# Mutating a minibinder against a DUF503 protein

The target is a DUF503 domain-containing protein from Desulfuromonadales.

Target sequence: MVVGVLRLDIRLYDTQSLKQKRSQVNKITARLRSRYPVSVAEVGCQDLLQRAVIGLSMTAGSESQLESVFHKVESEIESCGFAELLDTDVEFLHYGEDFS

Starting binder: MSEELRRVMEAAAELSRREEKLLAQKPFTDLERFILGKIARNLRALSEALRLAAQAGPEEEKVYLKAAKKYLAKARWAIRLARRVMAKRRRAEQ

Computed backbone of the complex, before any changes:
């Protein structure tokens, strides 16, 4: 069993208030949650109008399965038209493997 | 030397070759330099973890190998990001 964690640092182009920013971030996270078997939330830069950090996690049988989904997640953000992907980082956590 | 250690060492050598190809594509933007810095730091940590794993007894090898796998994954991910950012910039320049 592998748990993947993906951190997404994004820039938002056209936000005029924190209420509007939260609405755009909620649109992103809701779309990701509906399309992929991921847990997702805004985890940083909550007080900035033009920045957000989104964290998500997924459980799979392999790193390859996680990478496939995470690449699609990144592509969705890059194609949405109101956000730019500034940075991403990944961690894979292995559980239940033989440790002897 | 365990088979798992050998596989991680081979993957590390491959990533080092990929880093060399990226470094040859200078000059770089500030964003590209930031990502290349992440690659370099993770590859250095990976190399150190592998060196320690190769010198360790069986119990300690597992600890260093776990750290090496973490740095390998982070470096691989950062290399992919760098390639995508650089390709996007070159397309915009055309």
């Amino acid at each position: 069993m592998v748990v993947g964690v993906l951190r997404l640092d994004i820039r938002l182009y056209d936000t005029q208030s924190l209420k509007q920013k939260r609405s755009q971030v909620n649109k992103i996270t809701a779309r990701l949650r509906s399309r992929y078997p991921v847990s997702v939330a805004e985890v940083g830069c909550q007080d900035l109008l033009q920045r957000a950090v989104i964290g998500l996690s997924m459980t799979a049988g392999s790193e390859s399965q996680l990478e496939s989904v995470f690449h699609k997640v990144e592509s969705e953000i890059e194609s949405c038209g109101f956000a730019e992907l500034l940075d991403t980082d990944v961690e894979f956590l292995h559980y239940g493997e033989d440790f002897s | 030397m365990s088979e798992e250690l050998r596989r991680v060492m081979e993957a590390a050598a491959e990533l080092s070759r990929r880093e060399e190809k990226l470094l040859a594509q200078k000059p770089f933007t500030d964003l590209e330099r930031f990502i290349l810095g992440k690659i370099a730091r993770n590859l250095r940590a990976l190399s150190e973890a592998l060196r320690l794993a190769a010198q360790a007894g069986p119990e300690e090898e597992k600890v260093y190998l776990k750290a090496a796998k973490k740095y390998l994954a982070k470096a691989r991910w950062a290399i992919r990001l760098a390639r995508r950012v650089m390709a996007k910039r070159r397309r915009a320049e055309q």

Every structure here is predicted, and every binding outcome is inferred from those predictions rather than measured.

## Design 1

Q: The template, meaning the best binder so far, receives proline in place of Lys62, arginine in place of Trp77 and lysine in place of Arg89. Trp77 lies against target Leu6, Glu67, Phe70, His71 and Val90 and hydrogen-bonds to Glu74 and Thr88; the others contribute little contact. Is this a predicted affinity gain?

A: No, predicted affinity falls sharply, and no reliable complex emerges. Losing the ring at 77 or putting proline into helix 3 could be responsible.

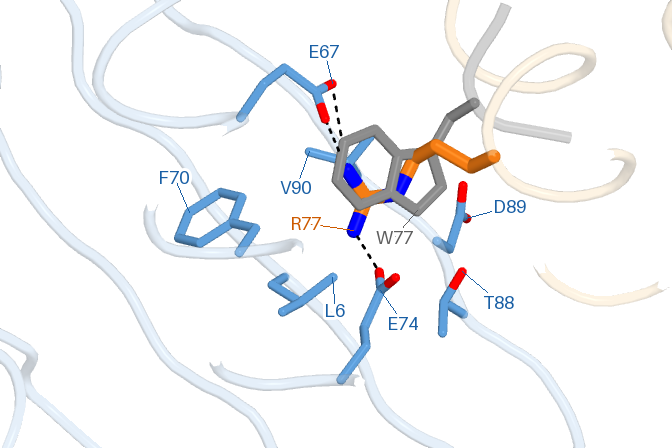
Arginine (orange) in place of Trp77 (gray), with target residues including Leu6, Glu74 and Val90 in blue. Each close-up shows one of several predicted models, with close polar atoms joined by dashes; the discussion ignores those that don't recur across predictions.

## Design 2

Q: Helix 2 gets valine in place of Leu31 and tyrosine in place of Phe34, which graze target Leu86 and Asp87 respectively. May I ask whether this is bad news for binding?

A: Neither good nor bad, the predictions say. Tyr34 rests on Asp87 and Val31 makes no lasting contact, suggesting peripheral positions.

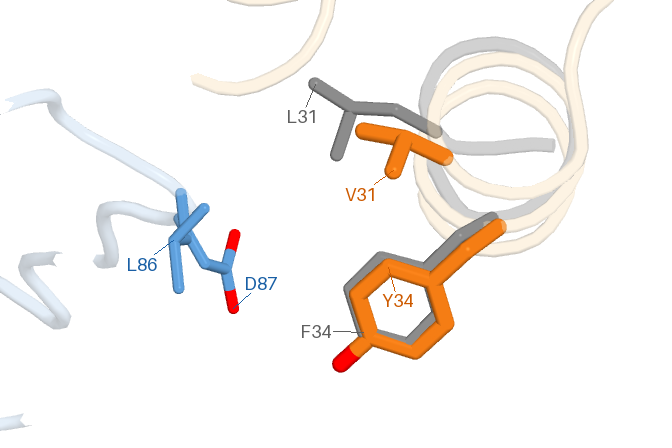
Tyrosine in place of Phe34 and valine in place of Leu31, beside target Leu86 and Asp87.

## Design 3

Q: Would proline in place of Lys26, a loop residue without target contacts, and tryptophan in place of Leu81, which touches target Asp87, be preferred over the template?

A: Yes, this design is predicted to bind far better and becomes the template. Trp81 spreads across the target strand from Leu85 to Thr88. Its broad ring probably explains the gain, though Pro26 might help by stiffening the loop.

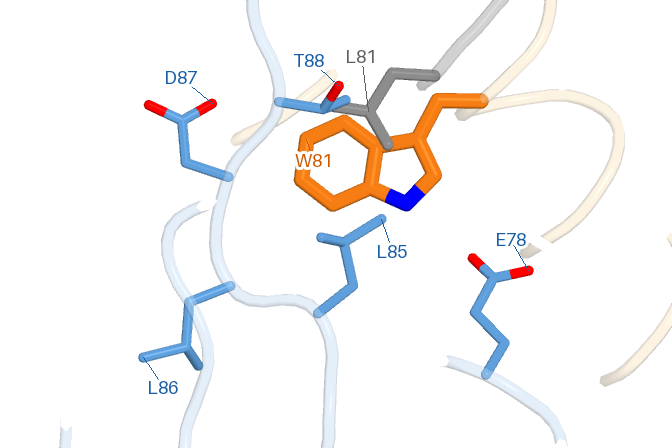
Tryptophan in place of Leu81, with target Glu78 and Leu85 through Thr88.

## Design 4

Q: Binder Lys88 brushes target Glu78, while binder Arg91 has no steady partner. Does arginine in place of Lys88, with alanine in place of Arg91, favour binding or disfavour it?

A: It disfavours predicted binding. Arg88 still only brushes Glu78 and Ala91 gains nothing, so the contacts leave the decline unexplained.

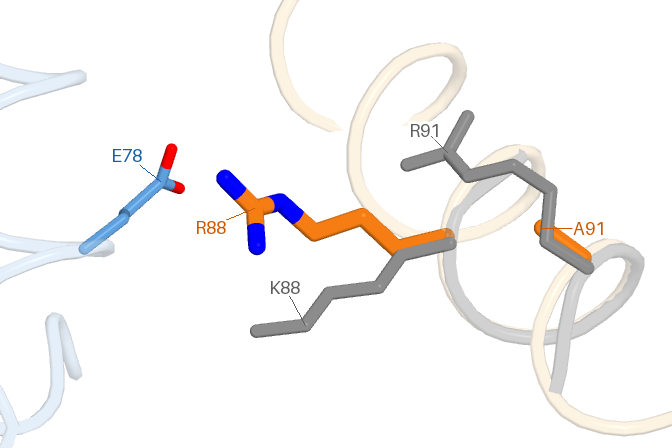
Arginine in place of Lys88 and alanine in place of Arg91, with target Glu78.

## Design 5

Q: Arg80 hydrogen-bonds to target His71, Trp81 covers the strand, and Arg83 has no target partner. Does affinity gain from glycine in place of Arg80, arginine in place of Trp81 and glutamate in place of Arg83?

A: No, computed affinity drops. Arg81 forms a salt bridge with target Glu78 but leaves Leu86 and Asp87, while Gly80 loses His71. Reduced packing and a more flexible helix are plausible causes.

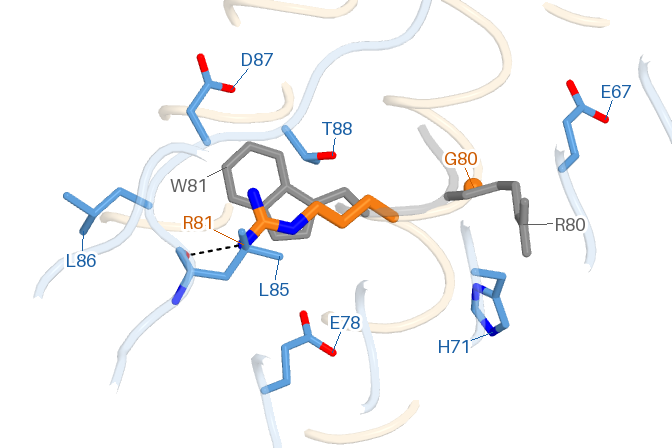
Arginine in place of Trp81 and glycine in place of Arg80, near target His71, Glu78 and Leu85.

## Design 6

Q: Binder Lys70 leans on target Glu91, and Trp77 spans the target's helix and strands. Might I ask whether histidine in place of Lys70 and serine in place of Trp77 are bad news?

A: Yes, very bad news for predicted binding. His70 keeps Glu91, but Ser77 reaches only target Val90. Serine seems too small for this site, and new polar contacts elsewhere do not compensate.

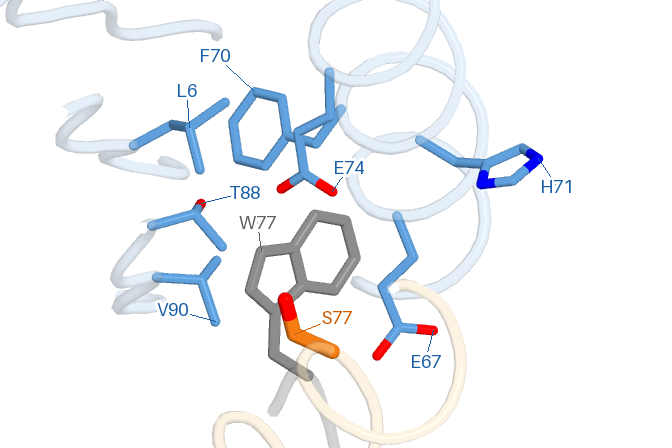
Serine in place of Trp77, with target Leu6, Phe70, Glu74 and Val90.

## Design 7

Q: Arg84 forms salt bridges with target Glu74 and Glu78, next to the site Trp77 fills. Would serine in place of Trp77 and asparagine in place of Arg84 beat the template?

A: No, the template is expected to bind far better. The variant cannot be placed reliably, perhaps because it gives up both a ring and a positive charge.

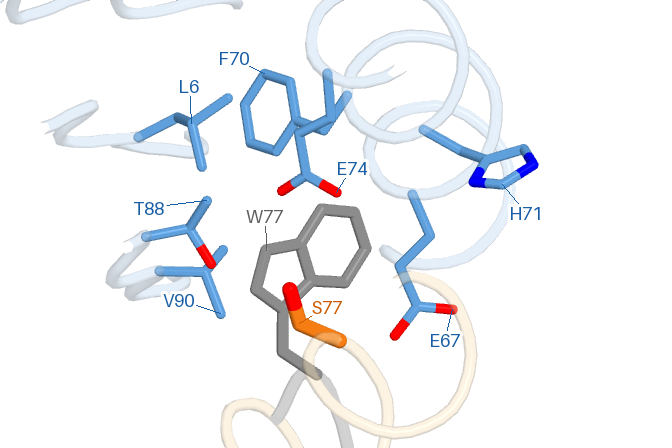
Serine in place of Trp77, near target Glu67, His71 and Thr88.

## Design 8

Q: Trp77, Arg80 and Arg84 all engage the target helix, at His71 or Glu74. Does binding benefit or suffer with leucine in place of Trp77, lysine in place of Arg80 and tryptophan in place of Arg84?

A: Predicted binding suffers heavily, with no dependable arrangement. Leucine lacks a side-chain hydrogen-bond donor and Trp84 cannot form salt bridges; either could matter.

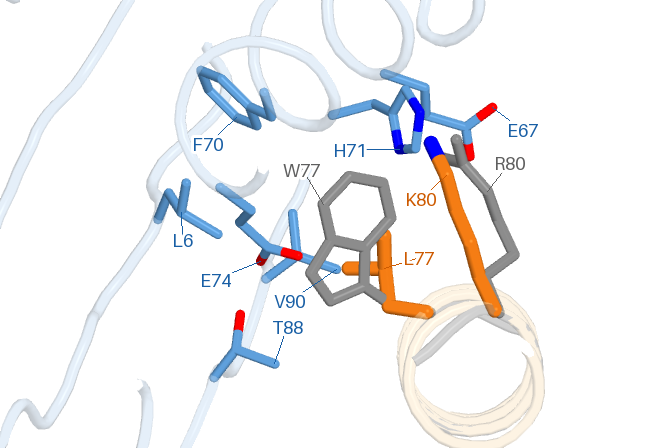
Leucine in place of Trp77 and lysine in place of Arg80, overlaid on the template's pose near target His71 and Glu74.

## Design 9

Q: In this template, Phe34 sits against target Asp87 and Arg80 against target His71. Are alanine in place of Phe34 and lysine in place of Arg80 gain-of-affinity mutations?

A: No, modelled affinity is about unchanged. Ala34 loses contact, while Lys80 trades His71 for a salt bridge with target Glu67. The ring at 34 appears dispensable, and lysine seems adequate at 80.

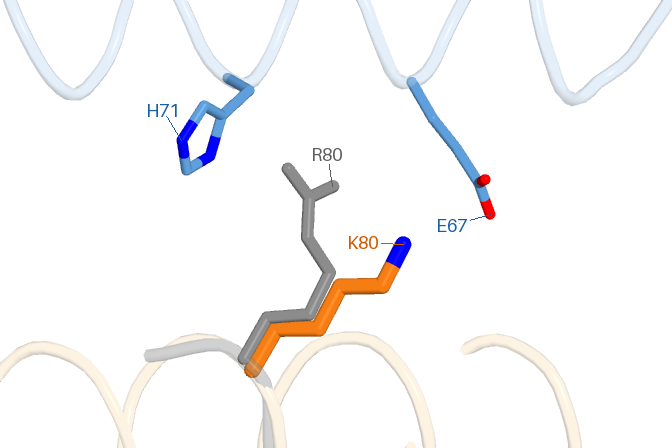
Lysine in place of Arg80, with target Glu67 and His71.

## Design 10

Q: Would you mind saying whether leucine in place of Phe34, which touches target Asp87, and tyrosine in place of Lys88, which skims target Glu78, are bad news?

A: Yes, predicted binding weakens, even though Tyr88 packs against Glu78 and hydrogen-bonds to it. Leu34 merely grazes target Leu86. Since 34 tolerates other residues, losing Lys88 is the likelier cause, but charge alone would not explain design 4.

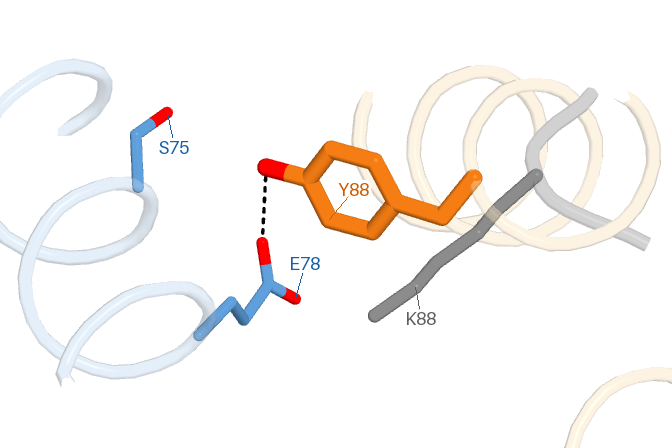
Tyrosine in place of Lys88, with target Ser75 and Glu78.

## Design 11

Q: Binder Lys74 pairs with target Asp89 and hydrogen-bonds to the Val90 backbone, beside Trp77's site. Would leucine in place of Lys74 and threonine in place of Trp77 be preferred?

A: No, the predictions strongly prefer the template and find no convincing complex. Losing either the salt bridge or the ring could account for this.

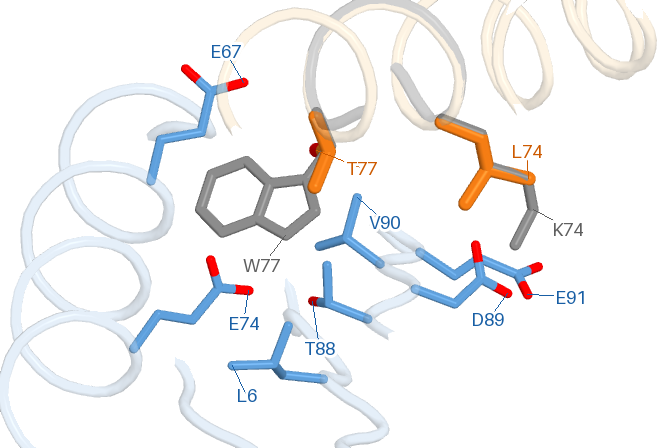
Threonine in place of Trp77 and leucine in place of Lys74, overlaid on the template's pose near target Asp89 and Val90.

## Design 12

Q: Lys38 pairs with target Asp87, Ala73 touches target Phe92, and Arg84 bridges target Glu74 and Glu78. Do phenylalanine in place of Lys38, serine in place of Ala73 and methionine in place of Arg84 favour binding or disfavour it?

A: They strongly disfavour it in the prediction, leaving the binder's placement uncertain. Removing two positive charges from opposite an acidic surface is a likely cause, though Ser73 may contribute.

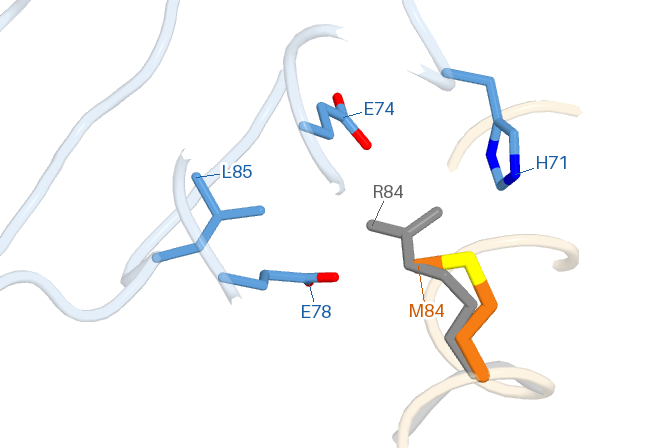
Methionine in place of Arg84, overlaid on the template's pose near target Glu74 and Glu78.

## Design 13

Q: Binder Lys70 contacts target Glu91, and Trp81 lies along target Leu85 to Thr88. Does affinity improve with arginine in place of Lys70 and arginine in place of Trp81?

A: No, predicted affinity declines. Arg70 and Arg81 gain salt bridges to target Glu91 and Glu78, but position 81 again loses Leu86 and Asp87. As in design 5, broad coverage there seems worth more than an ion pair.

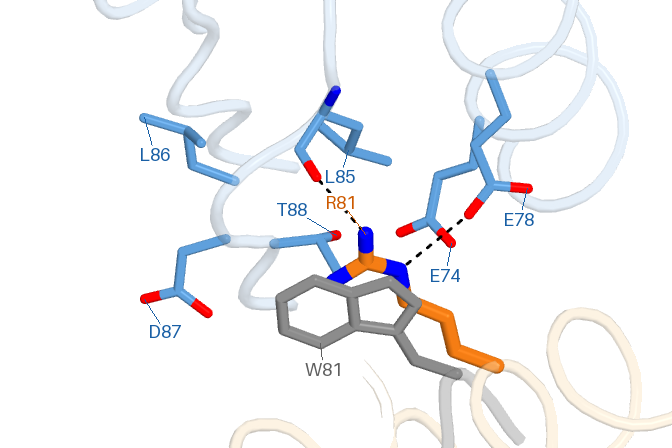
Arginine in place of Trp81, with target Glu78 and Leu85 through Thr88.

## Design 14

Q: Leu31 skirts target Leu86, while Arg84 pairs with target Glu74 and Glu78. May I ask whether serine in place of Leu31 and lysine in place of Arg84 spell trouble?

A: No, predicted binding stays about level. Ser31 loses contact, Lys84 keeps Glu78, and binder Arg80 takes over Glu74. Preserving the positive charge apparently suffices.

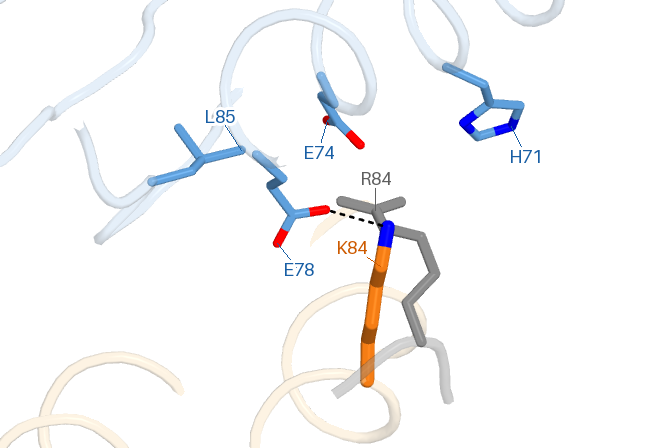
Lysine in place of Arg84, with target His71, Glu74 and Glu78.

## Design 15

Q: Binder Lys74 holds target Asp89 and the Val90 backbone, whereas Arg76 only brushes target Glu67. Would phenylalanine in place of Lys74 and asparagine in place of Arg76 engage the target better?

A: No, the template is predicted to bind far better, and the variant has no trustworthy placement. With Trp77 intact, suspicion falls on losing Lys74's charge and hydrogen bond, although Asn76 could also weaken the helix.

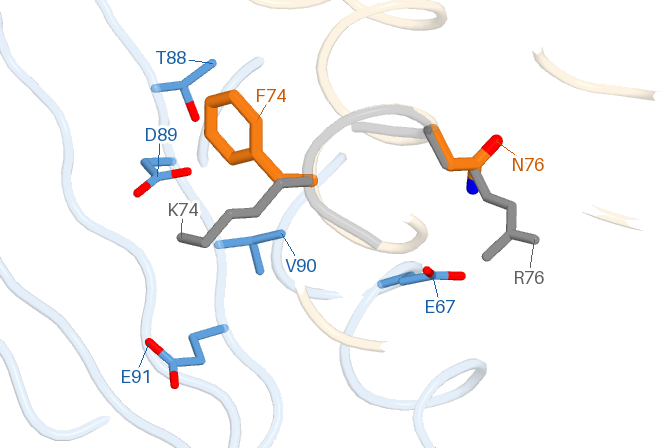
Phenylalanine in place of Lys74 and asparagine in place of Arg76, overlaid on the template's pose near target Glu67 and Asp89.

## Design 16

Q: Phe34 touches target Asp87, binder Lys70 touches target Glu91, and Trp77 spans helix and strands. Do aspartate in place of Phe34, arginine in place of Lys70 and histidine in place of Trp77 favour binding or disfavour it?

A: They favour predicted binding, making this the template. His77 packs against target Glu67 and Thr88 to Val90 and keeps the hydrogen bond to Glu74. Arg70 and binder Lys74 both pair with Glu91, while Asp34 makes no lasting contact. Histidine plausibly works because, like tryptophan, it is a ring that donates hydrogen bonds, but no single mutation can take the credit.

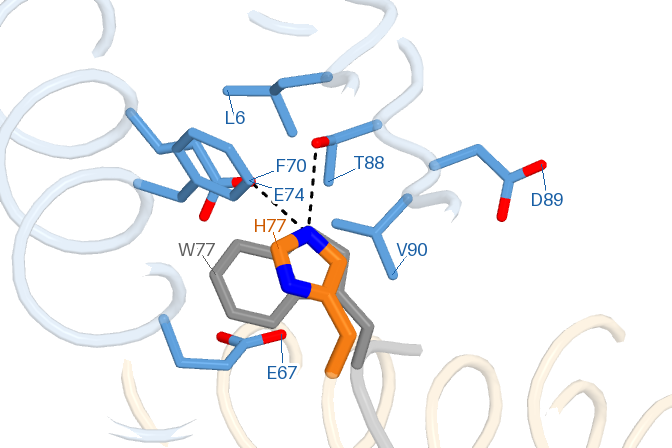
Histidine in place of Trp77, with target Glu67, Glu74, Thr88 and Val90.

## What the target wants

Design 16 is best overall, predicted to bind far better than the start through a confidently modelled interface. It carries Pro26, Asp34, Arg70, His77 and Trp81.

Final binder: MSEELRRVMEAAAELSRREEKLLAQPPFTDLERDILGKIARNLRALSEALRLAAQAGPEEEKVYLKAAKRYLAKARHAIRWARRVMAKRRRAEQ

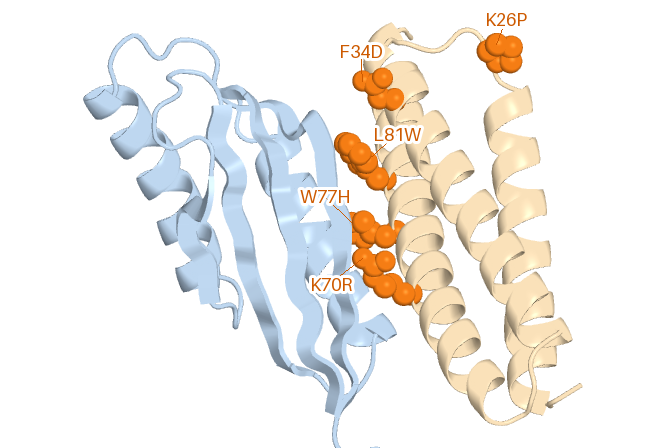
The final complex, target pale blue and binder pale orange, with side chains that differ from the start as orange spheres.

The predictions favour two rings on binder helix 3: tryptophan at 81, covering target Leu85 to Thr88, and histidine or tryptophan at 77, hydrogen-bonding to target Glu74.

Around these, they favour positive charges. Binder Lys38, Arg70 and Lys74 meet the strand's Asp87, Asp89 and Glu91, while arginine or lysine at 80 and 84 meets the target helix's Glu67, Glu74 and Glu78. Binder Ala73 rests on target Phe92, Lys88 seems best retained, and positions 31 and 34 appear permissive.

Though the mutations always come in combination, the predictions argue against non-aromatic residues at 77, arginine at 81, and uncharged replacements at 38, 74 and 84.